Client: Which surface does the binder cover on this target, the general secretion pathway protein GspF from a Gammaproteobacteria bacterium?

The target sequence is: MMKRPATLEKYIDLVEQALFEVEELRFSVEFDEEFMEGALNFVDILEQQLTDLLSSLKEDRYEFGNEDLPFMTIVKGQSNLILPFKGLLNLINNTHRKGLETAAE

The starting minibinder is: MRRRRNREEMEALERLIEEAEREEDIELAERLLEFIASRLEAGPREYQPAFYRARAVLRELELERELAA

This is the structural model for those sequences.
Amino acid sequence: MMKRPATLEKYIDLVEQALFEVEELRFSVEFDEEFMEGALNFVDILEQQLTDLLSSLKEDRYEFGNEDLPFMTIVKGQSNLILPFKGLLNLINNTHRKGLETAAE
Amino acid sequence: MRRRRNREEMEALERLIEEAEREEDIELAERLLEFIASRLEAGPREYQPAFYRARAVLRELELERELAA
């Protein structure tokens, strides 16, 4: 299981990686439409939700919370084969809900 | 028969990909990606989603290693 990031900068890195993965998923749908077309139902929405999160982080408007991020509806509704980076999305959501990894001893 | 064998193999690959992610085993993820790529060259394209999944897992593990450095 991947550890939550310890800094806001590393949390931003995770969200930027997730946006890269969305772009790759979009290409996968275009290349292999027969097996990946299910992603068309959510890819634009997922991109927007991650873009909004990233903007909030970079513009210092972001607040941690106790509720799932909006994209978790998509995560819970898709198979790992159609949404291949759920682990990263779960990590981003866990960080939202639990905060940055502390150096607690 | 061939279709059933492919389904069983795909299920096994999915379990191994999940294991590589859980155990943070980059070498296993790399070997799985290579294996799936060879299946795609030699066989039916139904293995394509497993390829994308293994690639995503490998990238996640590489990112974690970079962030931990």
């Amino acid at each position: 299981m991947m550890k939550r990031p310890a800094t806001l900068e590393k949390y931003i890195d995770l969200v930027e990686q997730a946006l890269f993965e969305v772009e790759e998923l979009r290409f996968s749908v275009e290349f292999d439409e027969e097996f990946m077309e299910g992603a068309l139902n959510f890819v634009d929405i997922l991109e927007q939700q991650l873009t909004d999160l990233l903007s909030s982080l970079k513009e210092d408007r972001y607040e941690f919370g106790n509720e799932d991020l909006p994209f978790m509806t998509i995560v819970k509704g898709q198979s790992n084969l159609i949404l291949p980076f759920k682990g990263l999305l779960n990590l981003i959501n866990n960080t939202h809900r639990k905060g940055l990894e502390t150096a607690a001893e | 028969m061939r279709r059933r064998r492919n389904r069983e193999e795909m299920e096994a690959l999915e379990r191994l990909i999940e294991e590589a992610e859980r155990e943070e085993d980059i070498e296993l993820a790399e070997r799985l990606l290579e294996f799936i790529a060879s299946r795609l060259e030699a066989g039916p394209r139904e293995y394509q989603p497993a390829f994308y999944r293994a690639r995503a897992v490998l990238r996640e593990l590489e990112l974690e290693r970079e962030l931990a450095a």

Consultant: The surface in question spans helices and adjoining loops, mixing charged and hydrophobic side chains. All structures and shifts in binding here are computed, with none measured. Each variant is compared with the baseline, the best design so far.

Client: What does Y52W+L67I do in the binder's third helix?

Consultant: It is predicted to bind more weakly than the start. It enlarges an aromatic ring and reshapes a hydrophobic side chain, but neither design is placed reliably on the target, so contacts cannot explain why.

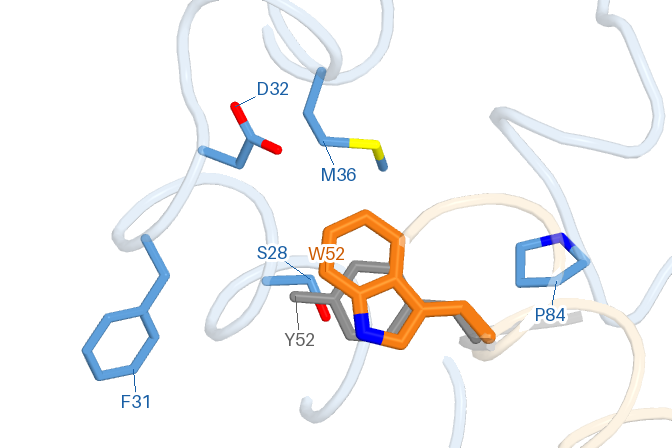
Y52W is shown with the old side chain gray, the new one orange, and target S28, F31, D32, M36 and P84 blue. These views use one predicted model apiece and draw its polar contacts as dashes; the discussion ignores those that don't recur across predictions.

Client: And R53Q+A56H, in the same helix?

Consultant: That comes out behind in the prediction. Position 53 loses its charge and 56 gains bulk, but the binding position remains uncertain.

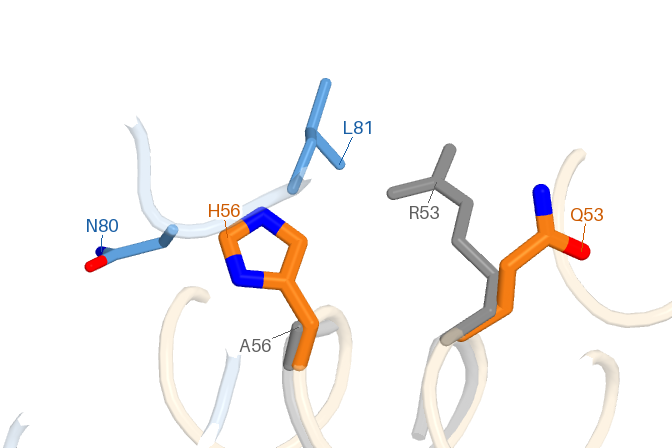
R53Q+A56H appears near target N80 and L81, with the old binder overlaid on the new pose.

Client: What about R59Y+L63P, further along?

Consultant: Predicted affinity falls. Proline may disrupt the third helix, though there is no dependable interface to interpret.

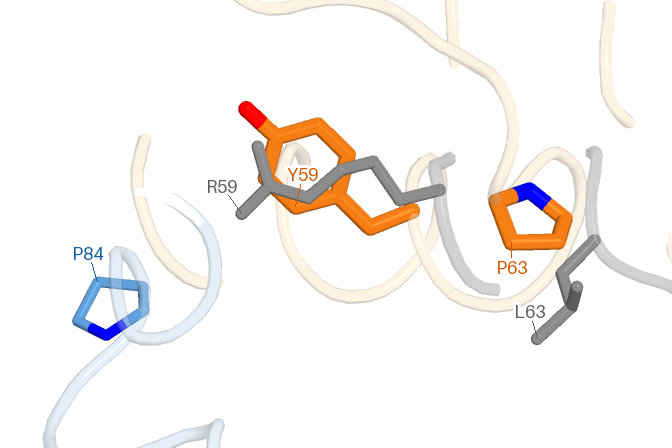
R59Y+L63P appears near target P84, with the old binder overlaid on the new pose.

Client: How does R59K+E60A fare?

Consultant: The calculation disfavors it, so the start remains the baseline. One positive side chain replaces another and an acid disappears, still without a settled placement.

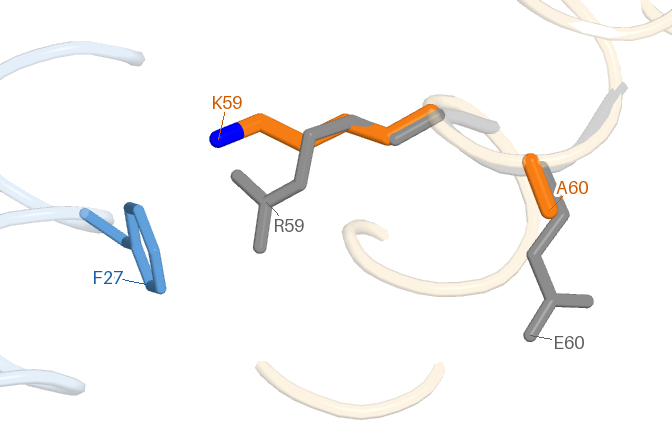
R59K+E60A appears near target F27, with the old binder overlaid on the new pose.

Client: What happens with A12E+Q48I?

Consultant: It is predicted to bind far more tightly and becomes the baseline. The binder now has a defined position, with its third-helix I48 against target D32 and F35. Its first-helix E12 makes no lasting contact. Isoleucine plausibly suits the phenyl ring better than polar glutamine, but neither change is tested alone.

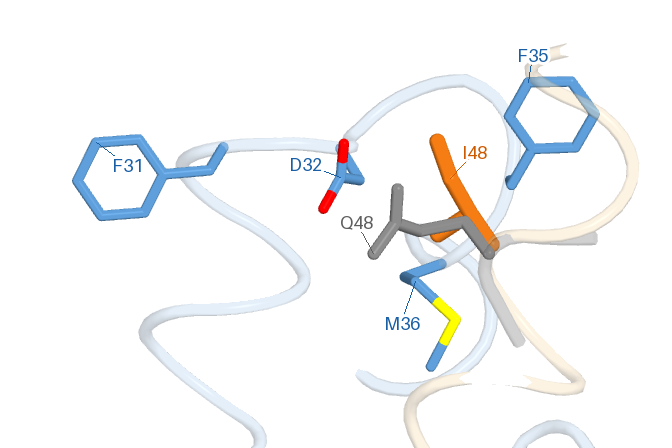
Q48I is shown with target F31, D32, F35 and M36.

Client: And E18L+R45Q?

Consultant: Predicted affinity falls sharply. The binder's first-helix E18 had a hydrogen bond to target N80, which leucine cannot replace. Its third-helix R45 gives up a salt bridge to target D32 and packing against F35. The binder sits differently, with Q45 against target L88, suggesting that those polar links help orient it.

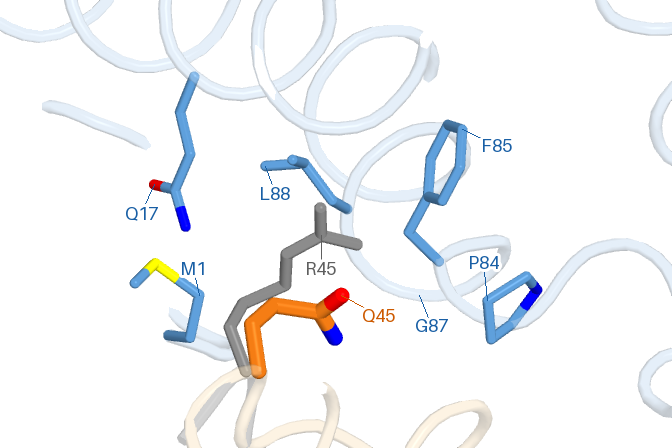
R45Q appears near target P84, F85, G87 and L88, with the old binder overlaid on the new pose.

Client: What does I48Q+P49L give?

Consultant: It comes out far behind in the prediction, with no reliable placement. It restores glutamine at 48 and removes the neighboring proline, which nestles against target F35, M36 and L81. Either change could spoil the fit to this hydrophobic patch.

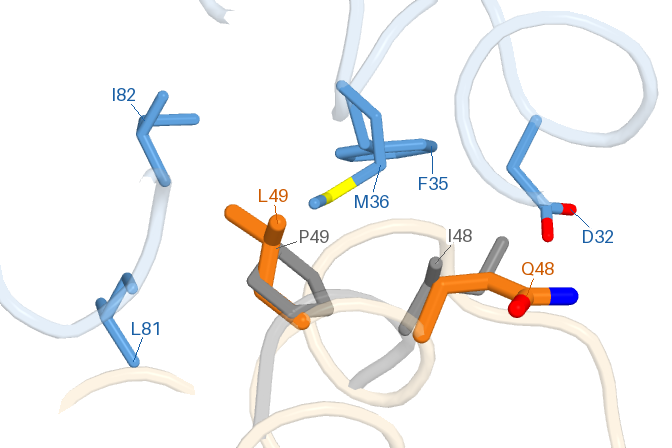
I48Q+P49L is overlaid on the earlier pose, near target D32, F35, M36 and L81.

Client: How about A56L+R59K?

Consultant: The calculation strongly disfavors it. In the baseline, binder A56 rests against target P84 and F85, while binder R59 lies on target F20 and forms a salt bridge with E21. The variant has no clear binding position. Leucine may crowd a tight space, and lysine may fit less well than arginine.

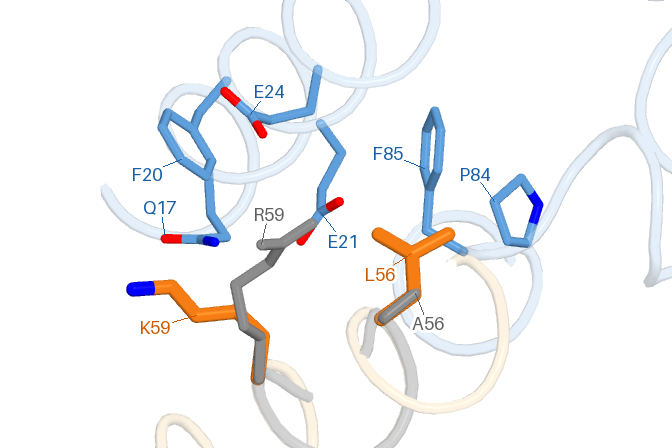
A56L+R59K is overlaid on the earlier pose, near target F20, E21, P84 and F85.

Client: And R45P+E60M?

Consultant: Predicted affinity is about level, so the baseline stays. Binder P45 keeps contact with target F35 but loses the D32 salt bridge. In the same helix, M60 adds target L88 to glutamate's contacts with M2 and G87. Elsewhere, binder E24 gains target M2, while binder E14, E18 and R53 lose links to target L81, N80 and the P84 backbone, respectively. Gains and losses may cancel.

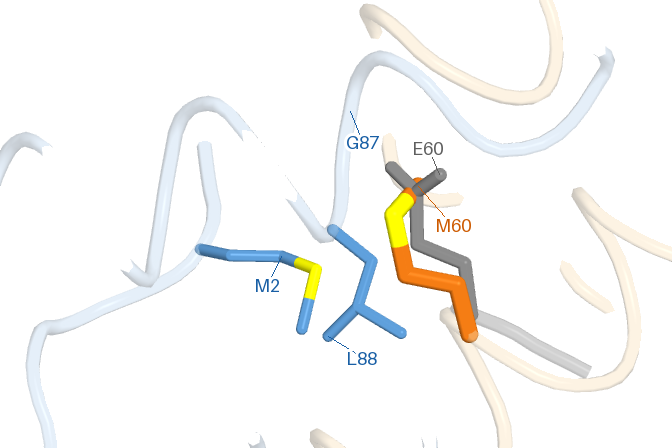
E60M is shown with target M2, G87 and L88.

Client: What about E60M+A68N?

Consultant: This comes out ahead in the prediction, and both changes carry forward. Binder M60 again reaches target L88, with the same shifts elsewhere, and methionine seems suited to that nonpolar neighborhood. Near the helix end, binder N68 grazes target K3, where alanine had no stable contact. The advantage over the previous variant could come from keeping R45 or adding N68.

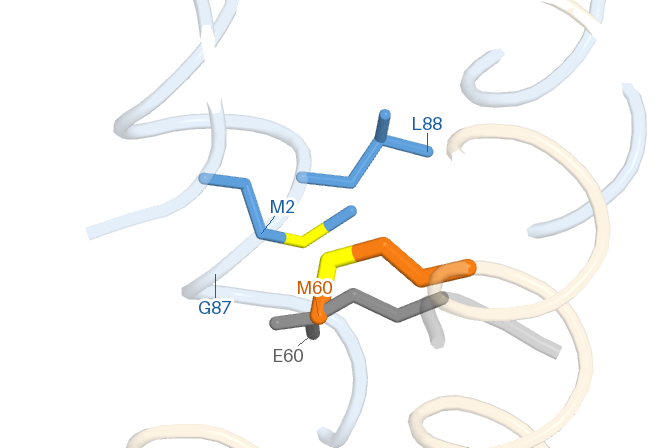
E60M is drawn beside target M2, G87 and L88.

Client: How does M1S+L67M do?

Consultant: Predicted affinity rises, making this the baseline. Binder position 1, in a loop, has no persistent contact either way. At 67, leucine contacts target K10, D13 and L14, with a backbone hydrogen bond to K10. Methionine loses that bond and trades D13 for P5. Its flexible chain may find a more hydrophobic fit, though its contribution is not isolated.

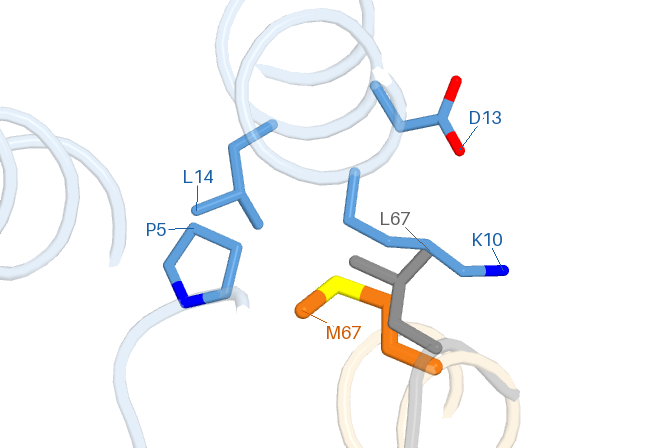
L67M is shown with target P5, K10, D13 and L14.

Client: And E24Q+R59K on the binder?

Consultant: It is predicted to bind much more weakly. In this baseline, binder R59 lies on target F20 and bridges to both E21 and E24, whereas lysine only brushes Q17, F20 and E21. The binder's own loop residue 24 goes from packing against target M2 to skimming M1 and M2. Arginine's reach and broad charged head probably matter, although the loop change may contribute.

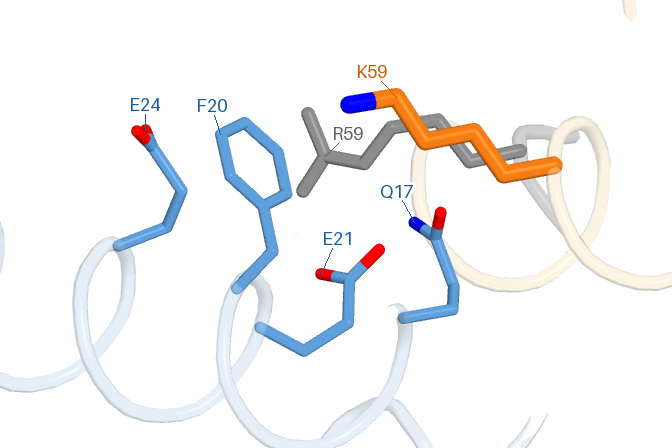
R59K is shown with target Q17, F20, E21 and E24.

Client: What does A50T+Y52F do in the third helix?

Consultant: It scores below the baseline in the prediction. Without the tyrosine hydroxyl, binder F52 loses the hydrogen bond and packing with target D32, keeping S28 and M36 and adding F31. Binder T50 gains only a glancing contact with target L81. Binder I48 shifts from target F35 to F31, while binder E46 settles against F35. The missing hydrogen bond is a plausible cause.

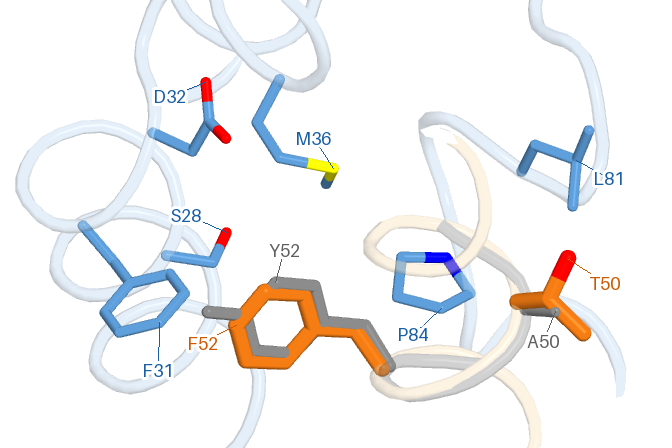
A50T+Y52F is shown with target S28, F31, D32, M36 and L81.

Client: And P49L+Y52F?

Consultant: Predicted affinity drops steeply, and the placement becomes uncertain. The binder loses both the proline against target F35, M36 and L81 and the hydroxyl that bonds to D32. Both variants containing P49L lack a defined position, hinting that proline's compact shape matters.

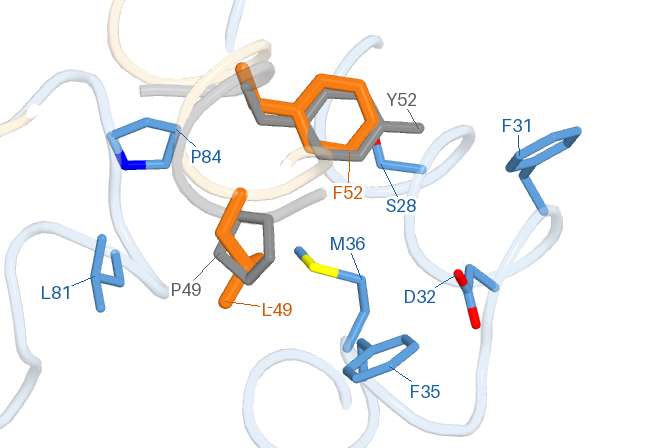
P49L+Y52F is shown with target S28, D32, F35, M36 and L81.

Client: What about E46I+M67D?

Consultant: It is heavily disfavored by the calculation and has no trustworthy placement. In the baseline, binder E46 only skims target F35, while M67, at the helix's other end, lies against target P5, K10 and L14. A short, charged aspartate probably suits that packing poorly, though E46I may share the blame.

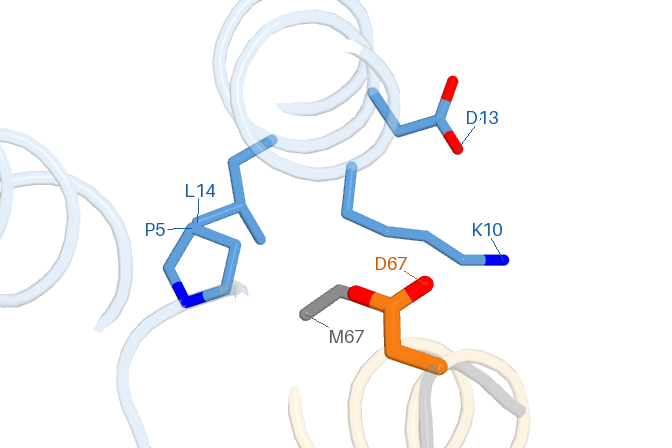
M67D is overlaid on the earlier pose, near target P5, K10, D13 and L14.

Client: How does R45P+Y52F fare?

Consultant: It scores far below the baseline in the prediction. Binder P45 still meets target F35, and binder F52 meets target S28 and M36, but both polar links to target D32 vanish. Binder I48 also leaves target F35, while binder E14 and E46 gain packing against target L81 and F35. Since R45P is tolerated alongside E60M, losing both D32 links may be harder to absorb than losing one.

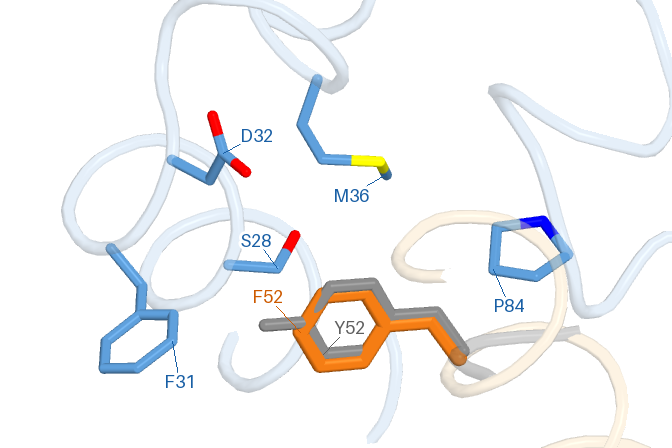
Y52F is shown with target S28, F31, D32, M36 and P84.

Client: Which design is best overall?

Consultant: The one carrying A12E+Q48I, E60M+A68N and M1S+L67M. It has a confidently modelled interface and is predicted to bind far more tightly than the start.

Its sequence is: SRRRRNREEMEELERLIEEAEREEDIELAERLLEFIASRLEAGPREYIPAFYRARAVLRMLELEREMNA

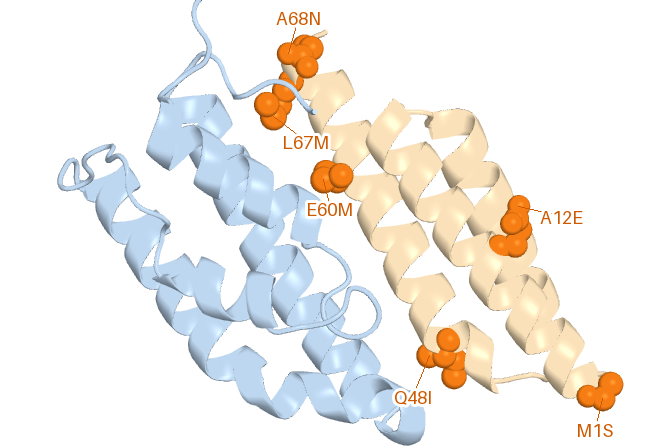
The final complex shows the target in pale blue, the binder in pale orange, and side chains differing from the start as orange spheres.

Client: So what does this target want from a binder?

Consultant: The predictions favor one long helix carrying nearly the whole interface. Its nonpolar residues are I48 and compact P49 at the target's F35 patch, small A56 against target P84 and F85, M60 against target M2, G87 and L88, L63 against target L14 and Q17, and M67 against target P5, K10 and L14.

They also favor partners for the target's acids: binder R45 and the Y52 hydroxyl for target D32, and binder R59 for target E21 and E24. Binder R55 also pairs with target E24, though no variant tests it.

Because the changes come in pairs, advice on single positions is inference. The predictions argue against lysine at 59, bulk at 56, leucine at 49, proline at 63, aspartate at 67, and removing both polar partners of target D32.